The target is a DUF6922 domain-containing protein from unclassified Spirochaetota.

Target sequence: MLYNFSMDSWINNLSPELFWDVLQSEINPEKHERWLVERVLQRGRWEDWLLVRANYGKNRLRNLSPQLKLDPKAENFLKIYCGT

Starting nanobody, numbered sequentially along the chain: QVQLQESGGGLVQAGGSLTLSCAVSGLSISTTNIGWFRQAPGKEREFVAAIRYSGGTTYYTDSVKGRFTISRDNAKNTVFLQMNSLKPEDTAVYYCAAPRVPGQPSDEPYDDGGYWGQGTQVTVSS

Backbone model:
Amino acid sequence: MLYNFSMDSWINNLSPELFWDVLQSEINPEKHERWLVERVLQRGRWEDWLLVRANYGKNRLRNLSPQLKLDPKAENFLKIYCGT
Amino acid sequence: QVQLQESGGGLVQAGGSLTLSCAVSGLSISTTNIGWFRQAPGKEREFVAAIRYSGGTTYYTDSVKGRFTISRDNAKNTVFLQMNSLKPEDTAVYYCAAPRVPGQPSDEPYDDGGYWGQGTQVTVSS
């Protein structure tokens, strides 16, 4: 059995309206990382971004960035965060 | 063929009320979450409220909490948005939406968010 209470608990701290179309309890941050990062960057609050940043980290978000379909504002924000 | 049709929009004075309807065909709202979004001129479309098909859980954006109430009538396959204490900043085209993959996140997220209605104009004058 894996101890993953911190990863599961941080999903529960995200703004609940982000999950209007899905079951929040079914979101797996490893399996659904693209969906989750896209949702937070495009519809999340600053607090939601802080949770994503803290739990994924810059290197993982940088590696994920080319796979994301983001609007121009969210794309530019992530590029600035990840750096060159 | 899935279709969502909004109605009930119009012109109302600040402080007034309107009830929007979202009539759905081609799928059952008893198995589909329904959301309301709005888009003011020159702004991005934003989330307003949603209701889940199971358990009736509701969600609201902060600016409408306590003023707007989402509800459903499964027999009519229709979702309603009761808008009270309307403000000029509520002026927008209101859209209802259903997710393309109800109840589960997609491995391939979509930008369009699923099925959308044509929208109904709400104008709140001061």

All structures and changes in binding described here are computational predictions rather than measurements.

The first round replaces proline 105 with arginine in the binder's CDR3, which is expected to reduce affinity relative to the starting design. Pro105 rests against the target's Val22, Ile27, His32 and Trp35, whereas the arginine variant cannot be placed reliably on the target. A compact ring probably suits this largely nonpolar patch better than a long, charged chain. The starting design remains the reference, the best design so far, on which each new round is built.

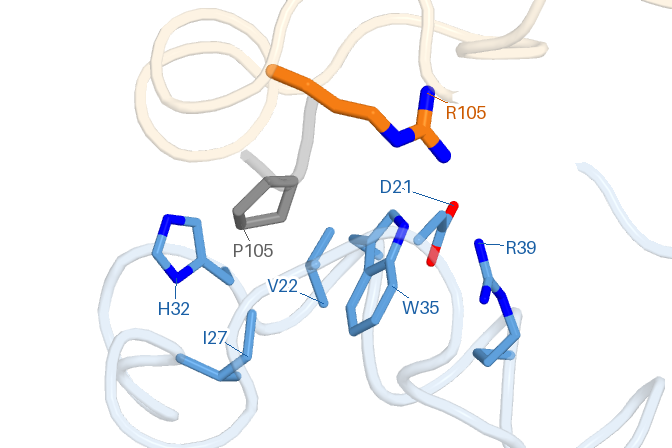
Proline 105 to arginine beside target Val22, Ile27, His32 and Trp35, with the old side chain gray, the new one orange and target residues blue. Throughout, dashed lines are the polar contacts of just the one model drawn; the text follows the consensus of the predictions, so the two can differ.

Round two combines isoleucine 34 to tyrosine in CDR1 with proline 99 to asparagine and glutamine 104 to arginine in CDR3, and the set is expected to hurt. In the reference, Pro99 lies against the target's Trp20 and Asp21, while Ile34 and Gln104 only graze the target. The variant has no dependable binding mode. Losing the proline's packing is one possible cause, but the replacements cannot be judged separately here.

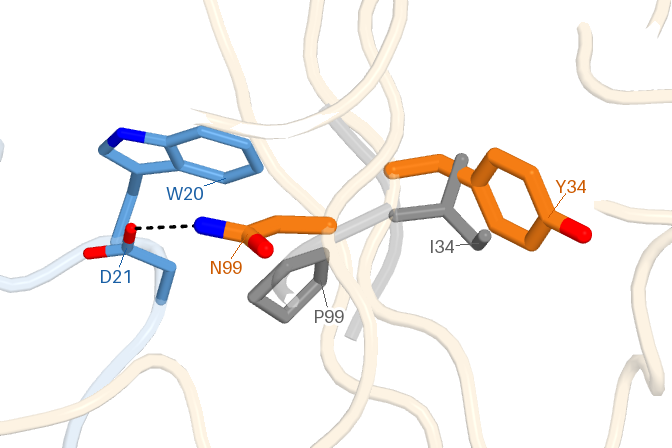
Proline 99 to asparagine and isoleucine 34 to tyrosine, with target Trp20 and Asp21.

Changing tyrosine 59 to tryptophan in CDR2 is expected to reduce affinity. Tyr59 fits against the target's Pro16, Glu17 and Trp20, and with tryptophan the modelled complex becomes uncertain. Both residues are aromatic, so the size or shape of the ring seems to matter.

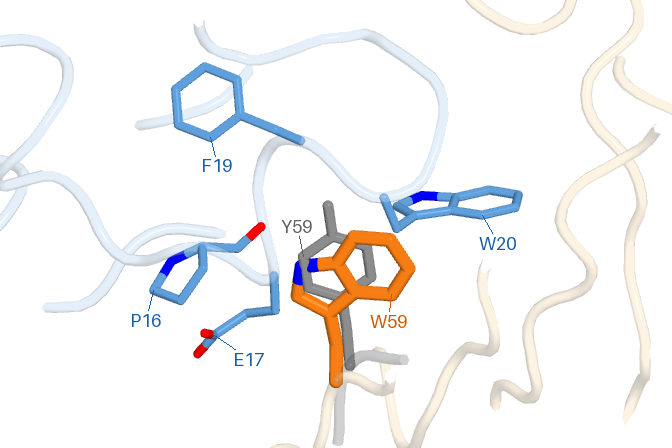
Tyrosine 59 to tryptophan, with target Pro16, Glu17, Phe19 and Trp20.

In round four, tyrosine 110 to aspartate in CDR3 is expected to enhance affinity. The tyrosine has no consistent partner, while the aspartate brushes the target's Lys69, and the binder's Asn33 gains packing against target Trp20. A small acidic group plausibly suits the neighbourhood of a lysine, although so light a contact is only a partial explanation. Asp110 enters the reference.

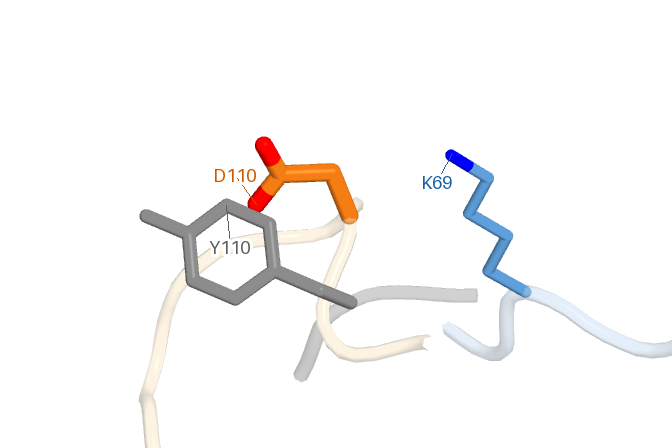
Tyrosine 110 to aspartate, with target Lys69.

Isoleucine 34 to methionine, made alone in CDR1, is expected to hurt. Ile34 has only marginal contact with the target's Trp20, yet the variant yields no trustworthy complex. The contacts do not explain this; the branched isoleucine may help support the binder's own structure.

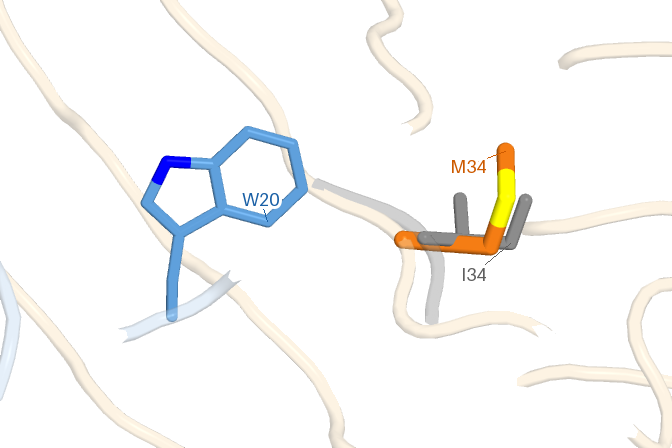
Isoleucine 34 to methionine, with target Trp20.

Round six brings together asparagine 33 to serine in CDR1 with glycine 103 to aspartate and proline 109 to serine in CDR3, and is expected to enhance affinity greatly. Ser33 preserves both the asparagine's packing against target Trp20 and its hydrogen bond to that residue's backbone. Where Gly103 only skims the target, Asp103 forms a backbone-to-backbone hydrogen bond with its Asp21 and leans on its Leu23. Position 109 stays peripheral, and the binder's Asp107 loses a backbone hydrogen bond to target Arg34.

The closer fit at position 103 is an attractive explanation, though no single replacement can take the credit. Because the new bond uses the main chain, it may reflect loop shape more than aspartate's charge. All three replacements are carried forward.

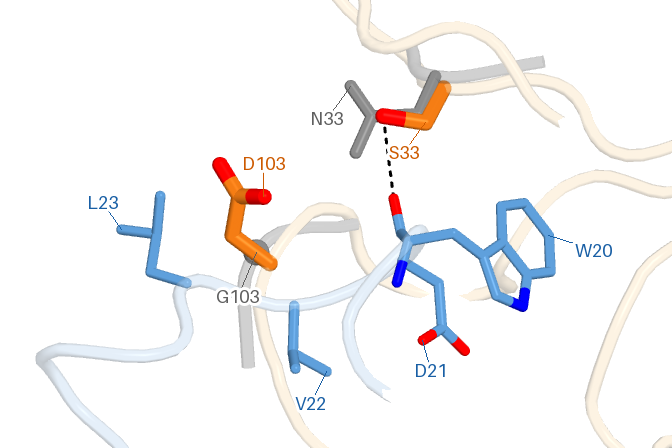
Glycine 103 to aspartate and asparagine 33 to serine, with target Trp20, Asp21, Val22 and Leu23.

Round seven joins serine 33 to valine and glycine 35 to leucine in CDR1 with aspartate 103 to valine in CDR3, and is expected to reduce affinity sharply. In the reference, Ser33 and Asp103 hydrogen-bond to the target backbone at Trp20 and Asp21, respectively, and Gly35 lies just within reach of Trp20. No reliable arrangement emerges for the variant. Branched hydrophobic groups may crowd this closely fitted region, but their individual effects are unresolved.

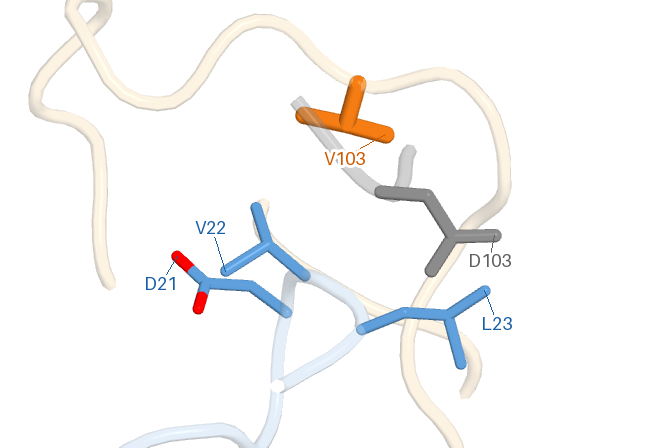
Aspartate 103 to valine, with target Asp21, Val22 and Leu23.

Changing glycine 114 to phenylalanine in CDR3 is expected to help. The glycine makes no lasting contact, whereas the phenyl ring settles against the target's Trp20 and Asp21, probably burying more of the tryptophan. Elsewhere in the loop, Asp103 gains a main-chain hydrogen bond with target Leu23, and Ser109 a backbone hydrogen bond to target Lys69. Added bulk appears useful where there is room for it, and Phe114 joins the reference.

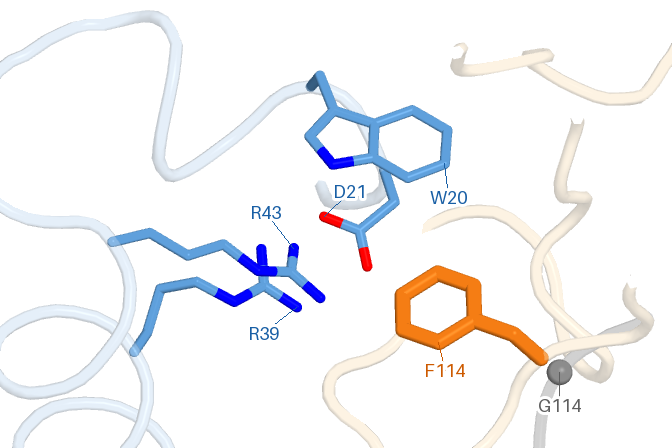
Glycine 114 to phenylalanine, with target Trp20, Asp21, Arg39 and Arg43.

Round nine tests glutamine 104 to arginine alone, and affinity is expected to stay about the same. Either side chain at this CDR3 position merely grazes the target's Asp21 and Val22, and the arginine forms no salt bridge. This hints that the other replacements caused the loss in round two, although the surrounding design has since changed. The reference keeps Gln104.

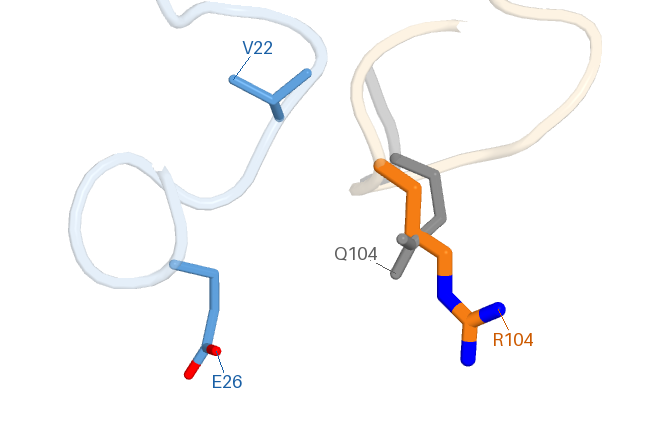
Glutamine 104 to arginine, with target Val22 and Glu26.

Serine 33 to tyrosine in CDR1 is expected to hurt considerably. The serine sits against target Trp20, and the tyrosine touches both Trp20 and Asp21, so the contacts alone do not account for the loss. A large ring may be hard to accommodate so close to the target loop, even though it reaches more of it.

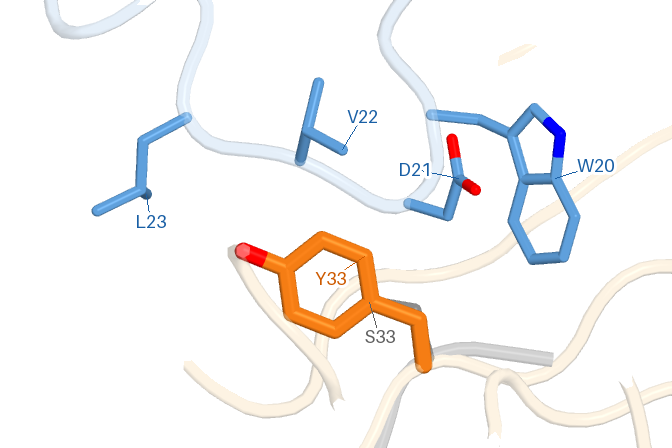
Serine 33 to tyrosine, with target Trp20, Asp21, Val22 and Leu23.

With tyrosine 59 to lysine in CDR2, affinity is expected to fall steeply. The ring's packing against target Pro16, Glu17 and Trp20 gives way to glancing contact with Pro16, Phe19 and Trp20. Among other shifts, the binder's Arg52 loses its hydrogen bond to the Trp20 backbone, and its Phe37 loses contact with target Arg43. Salt bridges appear from binder Glu44 to target Lys73 and from binder Asp107 to target Arg34, but they apparently cannot make up for a looser fit at the centre.

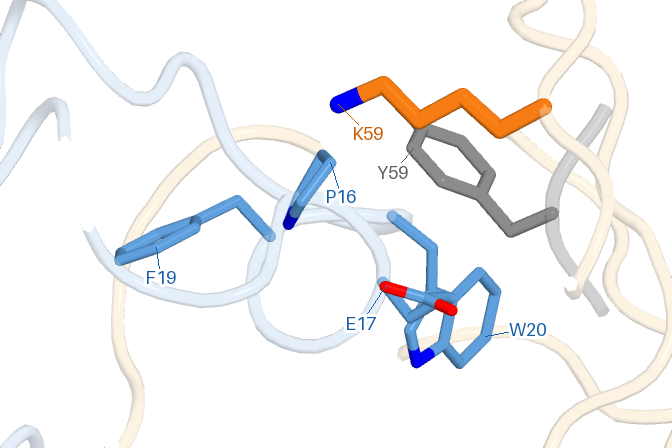
Tyrosine 59 to lysine, with target Pro16, Glu17, Phe19 and Trp20.

At the same position, tyrosine 59 to asparagine is expected to reduce affinity markedly. The short amide retains packing only with target Glu17, and a renewed hydrogen bond from binder Ser33 to the target's Trp20 backbone does not compensate. Taken with tryptophan and lysine, this suggests that the site favors a flat ring of about tyrosine's size.

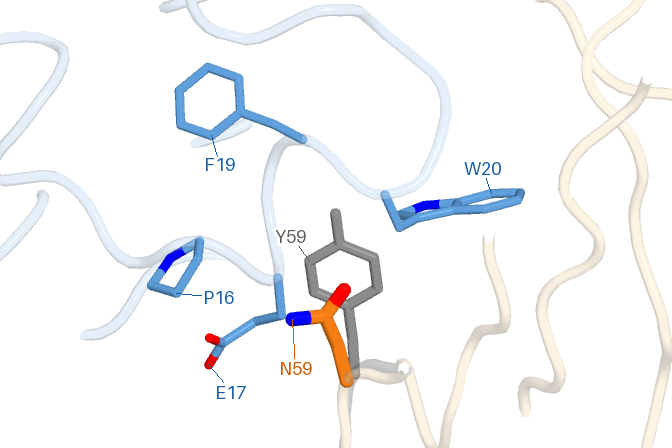
Tyrosine 59 to asparagine, with target Pro16, Glu17, Phe19 and Trp20.

Round thirteen changes arginine 52 to leucine in CDR2 and is expected to hurt substantially. Arg52 hydrogen-bonds to the target backbone at Trp20 and Val22, while leucine simply rests against Trp20. A guanidinium group can donate hydrogen bonds to neighbouring carbonyls, and a hydrocarbon side chain would probably leave them without a partner.

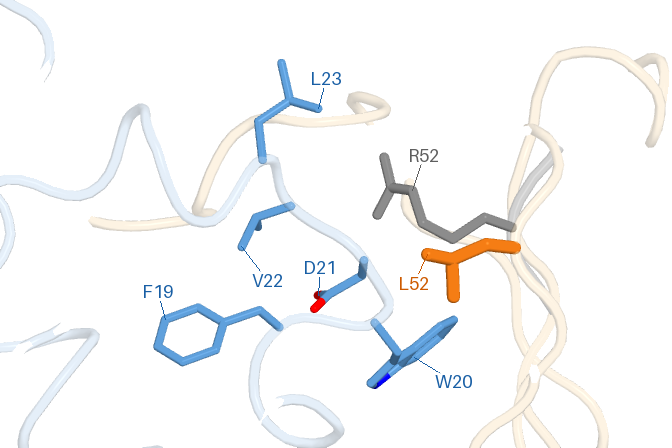
Arginine 52 to leucine, with the target stretch from Phe19 to Leu23.

Arginine 52 to tryptophan is likewise expected to cause a large drop in affinity. The indole spreads across the target's Trp20, Asp21, Val22 and Leu23, and binder Ser33 regains its bond to the Trp20 backbone, but the arginine's hydrogen bonds are gone. As with leucine, packing seems a poor substitute for well-directed polar contacts here.

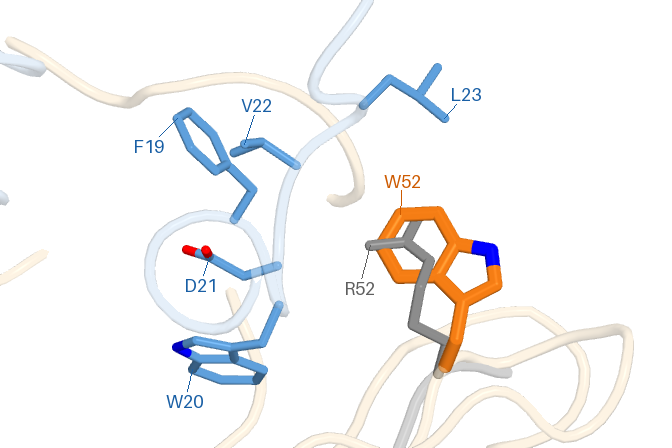
Arginine 52 to tryptophan, with the target stretch from Phe19 to Leu23.

In CDR3, phenylalanine 114 to leucine is expected to leave affinity essentially unchanged. Leucine maintains the packing against target Trp20 but not Asp21. The binder's Ser33 picks up its bond to the Trp20 backbone, while its Ser109 loses the bond to target Lys69. Hydrophobic cover for the tryptophan may therefore matter more than aromaticity at this position. Phe114 stays in the reference.

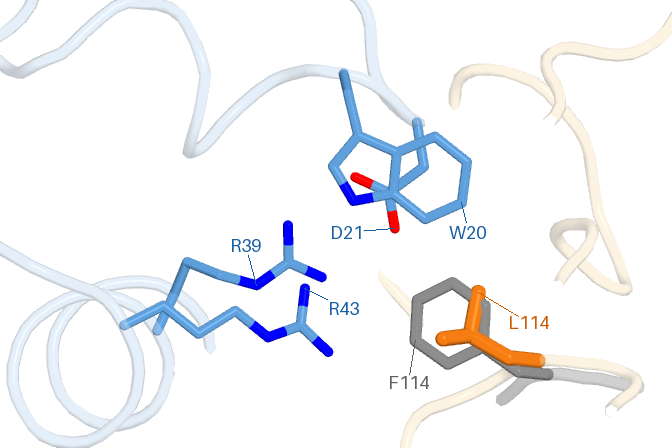
Phenylalanine 114 to leucine, with target Trp20, Asp21, Arg39 and Arg43.

Round sixteen, serine 33 to isoleucine, is expected to reduce affinity severely. The serine nestles against target Trp20, whereas the isoleucine variant finds no convincing position on the target. Since tyrosine also fares poorly, limited space is a reasonable inference, perhaps along with a need for a short polar group near the target backbone.

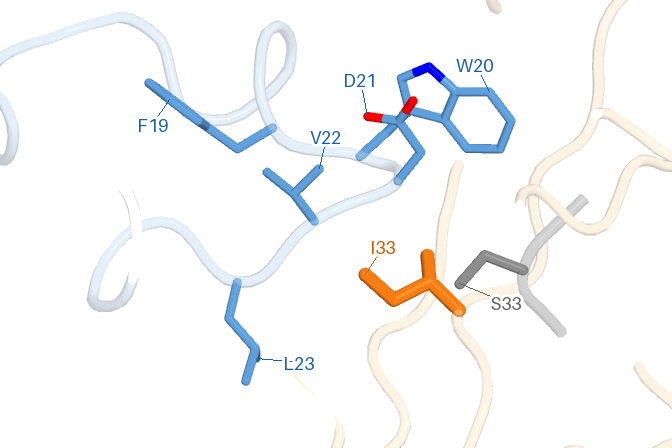
Serine 33 to isoleucine, with the target stretch from Phe19 to Leu23.

Glycine 113 to alanine in CDR3 is expected to enhance affinity. Neither residue holds a contact with the target, but the interactions of the surrounding loop change. The binder's Glu108 and Asp110 gain salt bridges to target Lys69 and Arg43, respectively, and its Asp107 takes over from Ser109 in making a backbone hydrogen bond to Lys69. Binder Asp103 gives up its main-chain bond with target Leu23. Alanine permits fewer backbone conformations than glycine, so it may act indirectly, favoring a loop shape that presents acidic residues to basic partners. Ala113 is adopted into the reference.

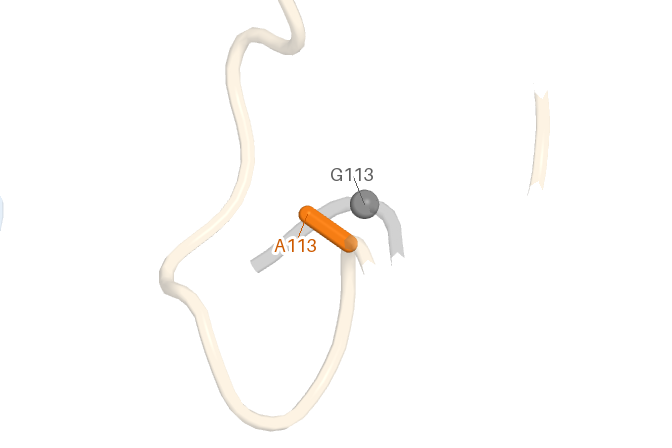
Glycine 113 to alanine, with no target residue close enough to be drawn.

Round eighteen combines glycine 35 to lysine, arginine 52 to methionine and aspartate 103 to tryptophan, one in each CDR, and is expected to hurt greatly. In the reference, Gly35 borders target Trp20, Arg52 bonds to the backbone of Trp20 and Val22, and Asp103 engages Asp21 and Leu23. The variant's placement is too uncertain to assign contacts. Removing Arg52 is costly in earlier rounds, but the added bulk at the other positions could also contribute.

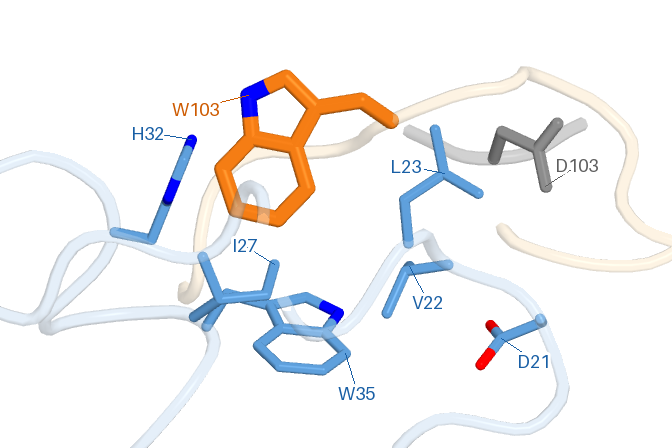
Aspartate 103 to tryptophan, with the variant laid onto the earlier design's pose beside target Asp21, Val22, Leu23, Ile27, His32 and Trp35.

The best design overall is the reference established in round seventeen, which differs from the start by Ser33, Asp103, Ser109, Asp110, Ala113 and Phe114. Its interface is modelled with confidence, and together these replacements are expected to enhance affinity greatly over the starting nanobody.

Final sequence: QVQLQESGGGLVQAGGSLTLSCAVSGLSISTTSIGWFRQAPGKEREFVAAIRYSGGTTYYTDSVKGRFTISRDNAKNTVFLQMNSLKPEDTAVYYCAAPRVPDQPSDESDDDAFYWGQGTQVTVSS

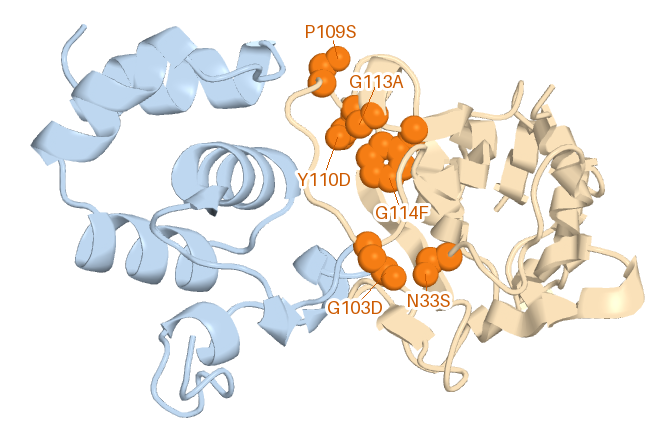
The whole final complex, with the target pale blue, the binder pale orange and the side chains that differ from the start as orange spheres.

The predictions favor a binder that surrounds the target's Trp20 and hydrogen-bonds to the backbone of the loop that carries it. On the binder, this means arginine at 52 for those bonds, tyrosine at 59 to span target Pro16, Glu17 and Trp20, a small polar residue at 33, and a hydrophobic one such as phenylalanine or leucine at 114. The binder's Phe37, Phe47, Ala50 and Pro99 complete the enclosure, although none is tested alone. In CDR3, the favored design keeps Pro105 on the nonpolar patch and Asp103 along the target loop, with alanine at 113 and acidic residues at 107, 108 and 110 facing the target's Arg34, Lys69 and Arg43.

The changes to avoid, according to the same predictions, are bulk at binder position 33, methionine at 34, arginine at 105, a larger ring or a nonaromatic polar chain at 59, and any trade of Arg52's hydrogen bonds for packing. Enlarging Gly35 is also suspect, though that evidence comes only from combined replacements.